The target is the cell division protein ZapB from Riemerella anatipestifer.

Target sequence: MNFATTKERIIQYIDFKGIKIKDFYKKTGIKRGFLDSDKLKSSVSDVFLAIIFATFNDVNPIWLITGEGEMLKTHKHYTTEQSALSTVAEPNEGGYNKYISALEDKIKLLEENRLLSQEIKQLQERINRLEQENYAIQKQLQNRAAG

Starting minibinder: DDEERRAERAFRRLMRIVERAFEFMAEKFENASSDDNSPLKKERGKVMSLRRQQLINEFQREYLKRRLKALKKERRKLRKKA

Computed backbone of the complex, before any changes:
């Protein structure tokens, strides 16, 4: 038996978010039929995946494609949920509020990218060291096996 | 190495998907901001660029984590043989 497919995970995601299938098609512009039950075993092209990731910013792309890891990237309410709440409250200056929101988004993304860059650098250094260690062990074993 | 080549292909596919997602986001941004050259449009463009960078960095981090896990598994096997 197969594990869940990418289309089945799309359904899991929209169910979790409370998004109806009709709204999925509306938001993505994908033609109806994509999530029909008889088509859930078919693969998803890179173009459709790109549309979905551009439409739903909080879904973890690795999880959606492979099934590994968490369904959501991060627990962030500032980008989407905050904007929805701001709409209810009422604005005094729509252009100014949007400008401030863009500056806040920029600041958050700069910090996220800084932290990710640090982590990437640390991972690369750990990988380099481990590659060197594995090579040395492998070389020792090859010398012994020559007997 | 088959596992290394599979990881590389997966990373390249994810990068192509990121480029397509950024193209759709940029197109949506231009449609919403049509012929405006305001400071708001400029800042929103910077935010979109940073979101692309953030997605690339997340994919790169996940690729490196998988590679690190594979190398640790290889080390365990090699140490048992030594």
């Amino acid at each position: 038996m197969n594990f869940a497919t990418t289309k089945e995970r799309i359904i899991q995601y929209i169910d979790f978010k409370g998004i109806k299938i009709k709204d999925f098609y509306k938001k993505t512009g994908i033609k109806r039929g994509f999530l029909d039950s008889d088509k859930l075993k078919s693969s998803v092209s890179d173009v459709f995946l790109a549309i979905i990731f551009a439409t739903f910013n909080d879904v973890n792309p690795i999880w959606l494609i492979t099934g590994e890891g968490e369904m959501l990237k991060t627990h962030k309410h500032y980008t989407t949920e905050q904007s929805a709440l701001s709409t209810v409250a009422e604005p005094n200056e729509g252009g100014y509020n949007k400008y401030i929101s863009a500056l806040e988004d920029k600041i958050k993304l700069l910090e996220e990218n800084r932290l990710l860059s640090q982590e990437i650098k640390q991972l690369q250094e750990r990988i380099n060291r481990l590659e060197q260690e594995n090579y040395a062990i492998q070389k020792q074993l090859q010398n012994r096996a020559a007997g | 190495d088959d596992e290394e080549r599979r990881a590389e292909r997966a990373f390249r596919r994810l990068m192509r998907i990121v480029e397509r997602a950024f193209e759709f986001m940029a197109e949506k941004f231009e449609n919403a901001s049509s012929d405006d050259n305001s400071p708001l449009k400029k800042e929103r463009g910077k935010v979109m660029s940073l979101r692309r960078q953030q997605l690339i960095n997340e994919f790169q981090r996940e690729y490196l984590k998988r590679r690190l896990k594979a190398l640790k598994k290889e080390r365990r096997k090699l140490r048992k043989k030594a």

All structures and binding changes described here are computed predictions, not experimental observations.

## Design 1: A10L

Q: Binder A10, in helix 1, has no steady target contact. Is A10L expected to keep, gain or lose binding?

A: Likely to gain it, so this design becomes the parent for further substitutions. L10 makes no steady contact either, leaving the gain unexplained.

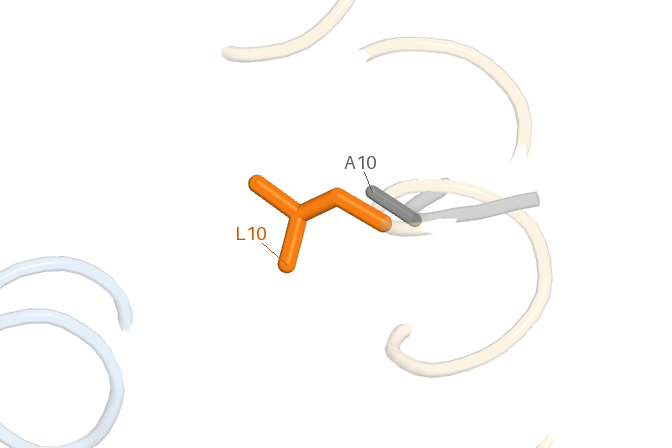
A10L, with the old side chain gray and the new orange; target residues, otherwise blue, are too distant to appear. Each close-up shows one of several predicted models, with close polar atoms joined by dashes; a bond that most other predictions lack is treated as absent in the text.

## Design 2: R75Q

Q: In helix 2, R75 touches target L130 and forms a salt bridge with E133. Would you keep R75Q?

A: Predicted binding doesn't shift, and without a gain the parent always stays. Q75 hydrogen-bonds to target E133 and N134, perhaps offsetting the salt bridges lost at binder positions 75 and 79.

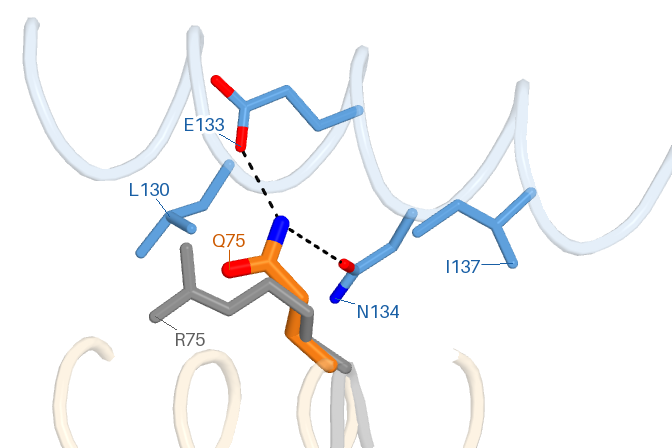
R75Q beside target L130, E133 and N134.

## Design 3: R61K

Q: Midway along helix 2, R61 rests on target L116 and pairs with E119. Does R61K weaken the binder?

A: No, it is predicted to be equivalent. Lysine gives up target L116 but keeps the salt bridge, so a positive charge may suffice.

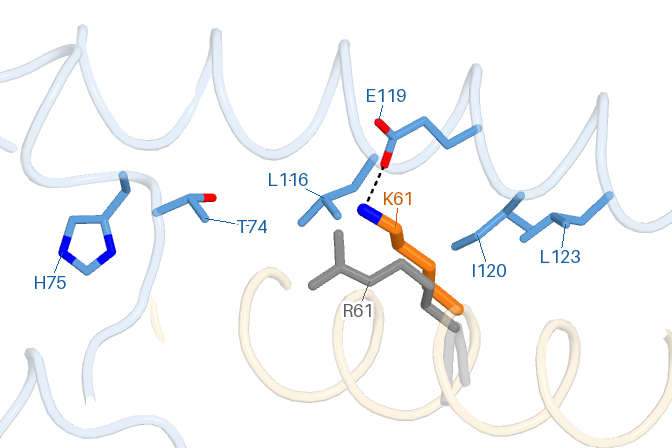
R61K near target L116 and E119.

## Design 4: R16H/L50N/A82S

Q: Helix 1's R16 grazes target D46, helix 2's L50 meets target K106, L109 and L110, and terminal A82's backbone hydrogen-bonds to target R144. If the parent acquires R16H/L50N/A82S, where does binding move?

A: Probably nowhere, the model says. H16 settles against target D46 and S82 loses the hydrogen bond. N50 retains both target leucines, which may cushion the change.

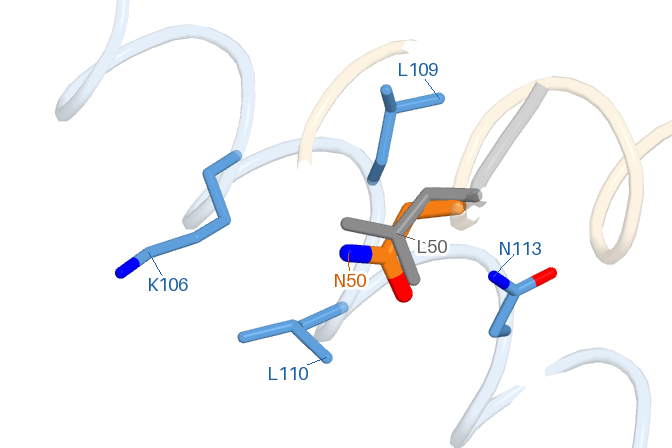
L50N among target K106, L109, L110 and N113.

## Design 5: A21N/E43K/L78Q

Q: Helix 1's A21 touches target A50. In helix 2, E43 pairs with target K106, and L78 meets target N134, I137 and Q138. Should A21N/E43K/L78Q keep, gain or lose binding?

A: It is expected to keep it. K43 faces a like charge but still lies against target Y99 and L103, while Q78 retains only target I137. N21's hydrogen bond to the target A50 backbone may compensate.

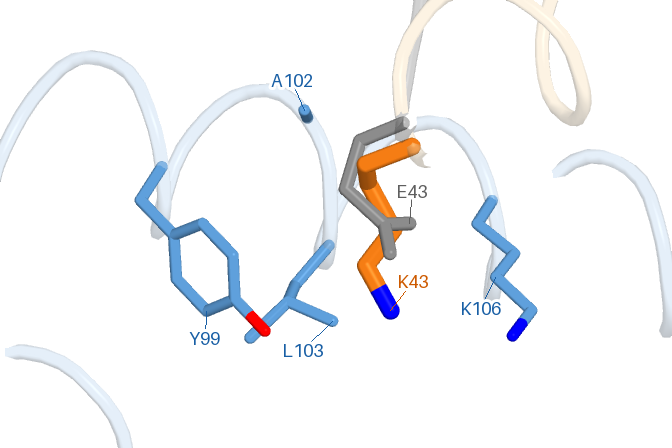
E43K with target Y99, L103 and K106.

## Design 6: L55I/E62R/R67Q

Q: Along helix 2, L55 grazes target P61, E62 touches target I62 near E68, and R67 rests on target I127 and pairs with E131. Is L55I/E62R/R67Q worth keeping?

A: It leaves predicted binding level. I55 meets target K73, R62 keeps target I62, and Q67 loses the salt bridge. Relieving repulsion from target E68 may balance that loss.

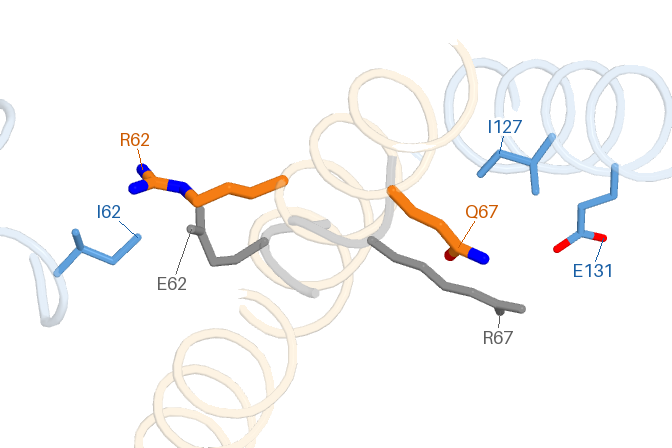
E62R and R67Q with target I62, I127 and E131.

## Design 7: L40V/K46D/Q60T

Q: In helix 2, L40 touches target K98 and Y99, K46 abuts target K106, and Q60 meets target I120. Does L40V/K46D/Q60T make a weaker binder?

A: Just an equivalent one, as modelled. T60 keeps its contact, and D46 turns repulsion into a salt bridge, possibly making up for V40 losing target K98.

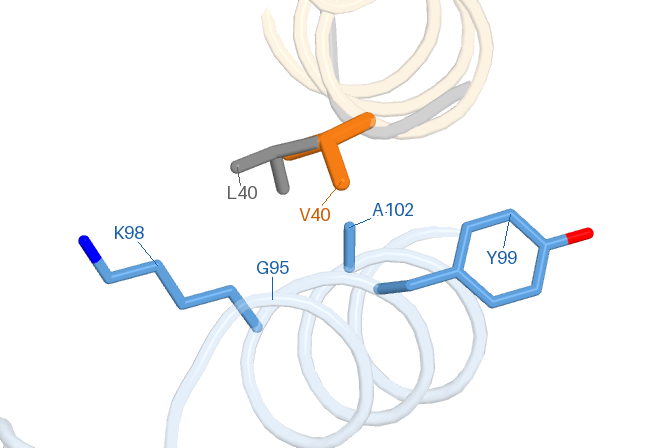
L40V near target K98 and Y99.

## Design 8: F24I/R51E/A82N

Q: Helix 1's F24 lies on target I51 and A54, helix 2's R51 touches target L109, and A82's backbone hydrogen-bonds to target R144. Which way would F24I/R51E/A82N move binding?

A: Upward, by prediction, making this the new parent. I24 adds target A50, E51 keeps target L109, and N82 touches target L141 and hydrogen-bonds to R144. Branched isoleucine may fit its nonpolar patch better, but no substitution can be credited alone.

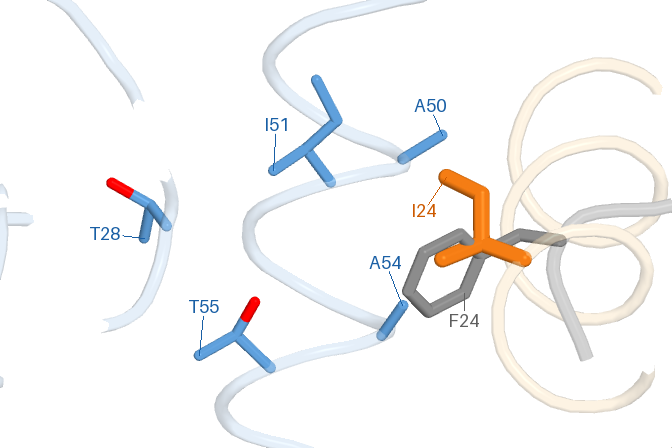
F24I against target A50, I51 and A54.

## Design 9: L78I

Q: Late in helix 2, L78 touches target N134 and I137. Does L78I keep, gain or lose binding?

A: It is expected to keep it. I78 adds target Q138, while binder K81 and N82 slip off target L141, plausibly an even trade.

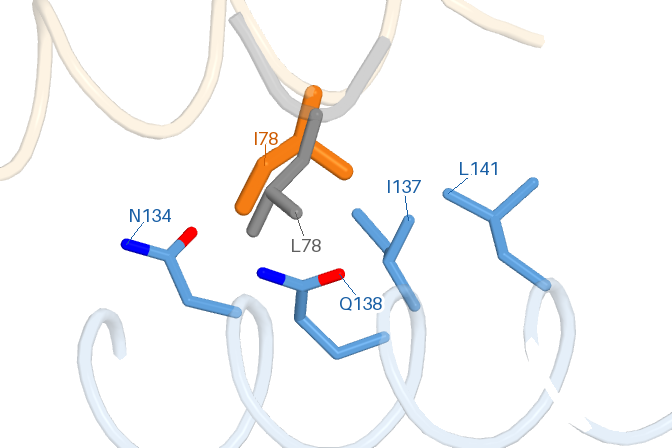
L78I beside target N134, I137 and Q138.

## Design 10: N82A

Q: Terminal N82 touches target L141 and hydrogen-bonds to R144. Would you keep or drop the reversion N82A?

A: Either way, computed binding holds, so N82 stays. Alanine only brushes those residues, suggesting that design 8's gain owes little to this position.

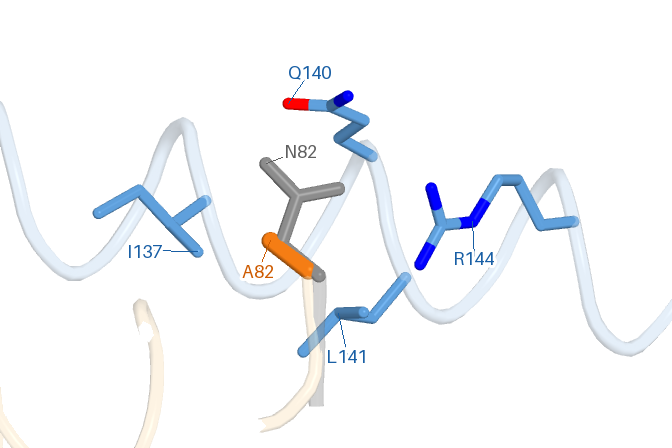
N82A near target L141 and R144.

## Design 11: E58R

Q: Helix 2's E58 leans on target L116. Does E58R weaken binding?

A: No, the prediction is equivalent. Arginine keeps that contact, which probably depends on the side chain's carbon stem more than its charge.

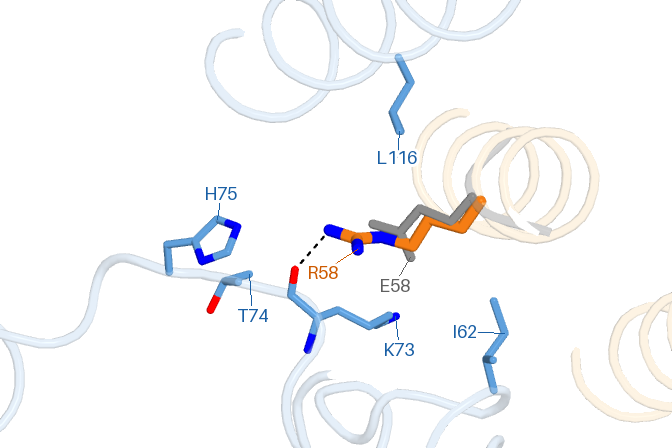
E58R near target K73, H75 and L116.

## Design 12: I24V

Q: Helix 1's I24 covers target A50, I51 and A54. If the parent acquires I24V, where does binding go?

A: Downward, the model predicts, so I24 stays. Valine, one carbon smaller, reaches only target A54 and seems too short to cover the patch.

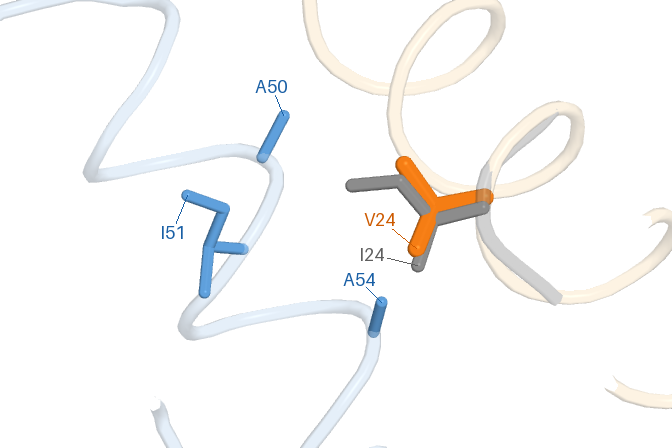
I24V facing target A50, I51 and A54.

## Design 13: F59R/L64W/L68M

Q: In helix 2, F59 touches target P61 and I62; L64 sits among target I120, L123, Q124 and I127; and L68 meets target R126 and I127. Should F59R/L64W/L68M keep, gain or lose binding?

A: A large loss is expected. R59 has no steady contact, W64 loses target I120, and M68 adds target L123. Binder R66 also loses its salt bridge to target E68. Charge at a nonpolar patch or tryptophan's bulk could be responsible, though neither is tested alone.

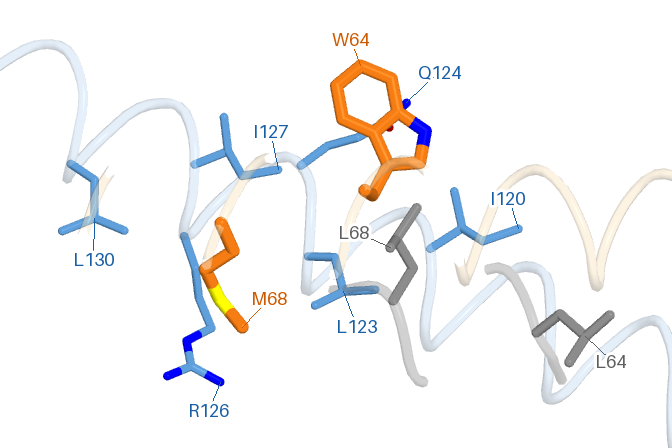
L64W and L68M near target I120, L123 and I127, with the old binder laid onto the new pose.

## Design 14: R79H

Q: Near helix 2's end, R79 pairs with target E133. Would you keep R79H?

A: It makes no predicted difference. H79 only skims target E133 and I137, so this salt bridge appears dispensable.

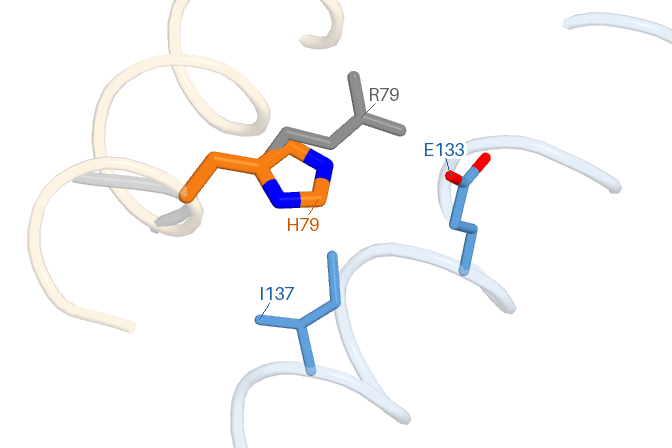
R79H beside target E133 and I137.

## Design 15: R13N/A21F/L40M

Q: Helix 1's R13 pairs with target D46 and hydrogen-bonds to the V44 backbone. Binder A21 touches target A50, and binder L40 meets target K98 and Y99. Does R13N/A21F/L40M make a weaker binder?

A: Yes, far weaker by prediction. N13 loses both polar bonds, F21 shifts to target F53 and A54, and M40 keeps its neighbors. Lost anchoring at 13 or crowding at 21 is plausible, but their effects cannot be separated.

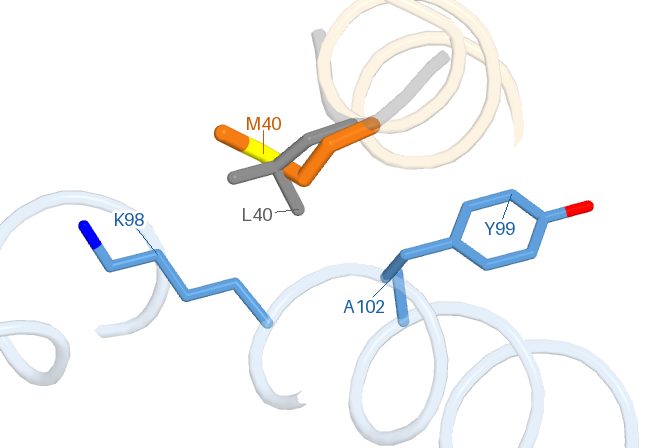
L40M with target K98, Y99 and A102.

## Design 16: I17Y/R20M/K46D

Q: In helix 1, I17 touches target D46, L49, A50 and F53, and R20 meets target A50. Helix 2's K46 abuts target K106. Where would I17Y/R20M/K46D take binding?

A: It stays flat in the model. Y17 trades target A50 and F53 for P61 and I65, M20 adds target D46 and V47, and binder D46 pairs with target K106. Gains and losses may cancel.

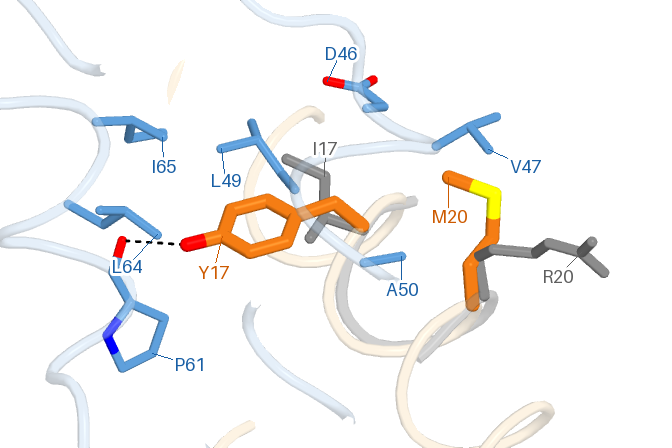
I17Y and R20M among target D46, V47, A50, P61 and I65.

## Design 17: K46Q

Q: Binder K46 sits against the likewise positive target K106. Does K46Q keep, gain or lose binding?

A: It is expected to keep it. Q46 hydrogen-bonds to that lysine, and the lack of a gain, as with aspartate here, suggests the repulsion costs little.

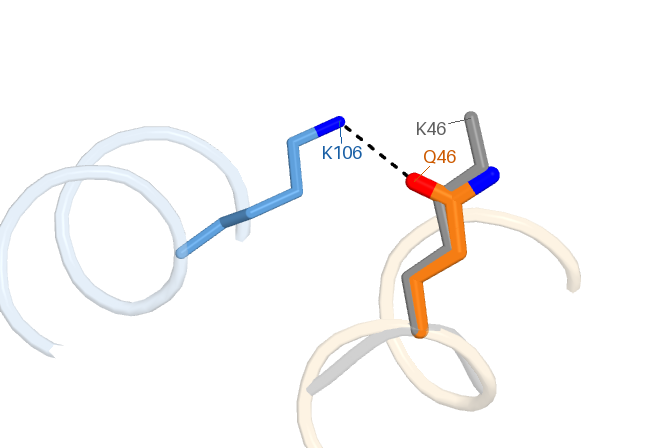
K46Q beside target K106.

## Design 18: R67S

Q: Helix 2's R67 rests on target I127 and pairs with E131. Would you keep or drop R67S?

A: Either way, modelled binding doesn't shift. Serine merely grazes target I127, so this salt bridge seems optional, consistent with design 6.

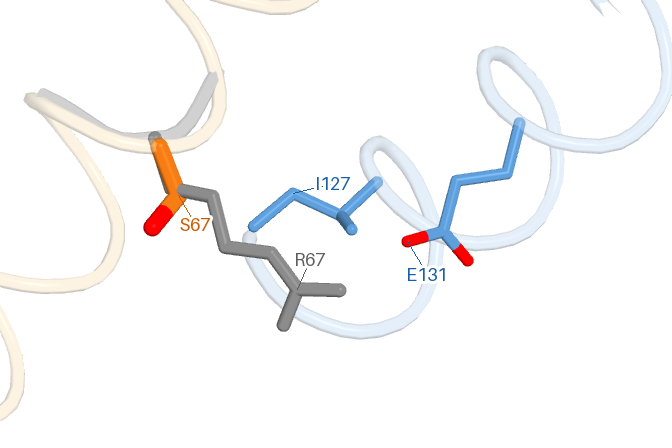
R67S near target I127 and E131.

## What this target wants

The best design overall carries A10L/F24I/R51E/A82N and is predicted to bind better than the start.

Final sequence: DDEERRAERLFRRLMRIVERAFEIMAEKFENASSDDNSPLKKERGKVMSLERQQLINEFQREYLKRRLKALKKERRKLRKKN

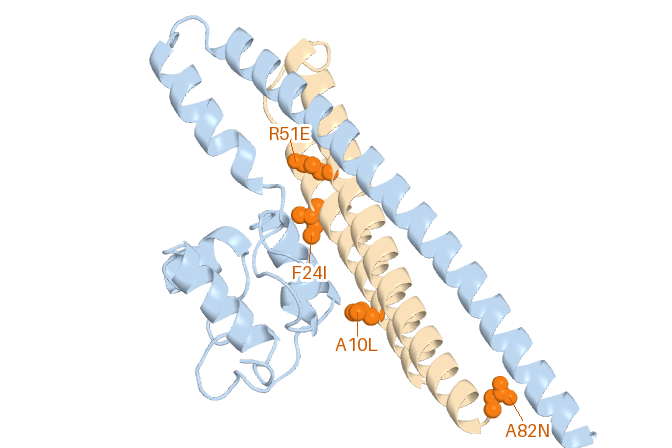
The final complex, with the target pale blue, the binder pale orange and the substituted side chains as orange spheres.

In binder helix 1, the predictions favor leucine at 10, which touches target T66 in the final model, and isoleucine over valine at 24, covering target A50, I51 and A54. They also favor retaining arginine at 13 opposite target D46 and a small residue at 21. In helix 2, they favor nonpolar F59 on target P61 and I62, and leucines at 64 and 68 around target I127. The evidence for these last five positions comes only from grouped substitutions.

The salt bridges from binder positions 67, 75 and 79 look replaceable, and charge at 46 or 58 seems to matter little. What the predictions discourage is shortening residue 24, combining charge at 59 with bulk at 64, and losing R13 while placing a large ring at 21.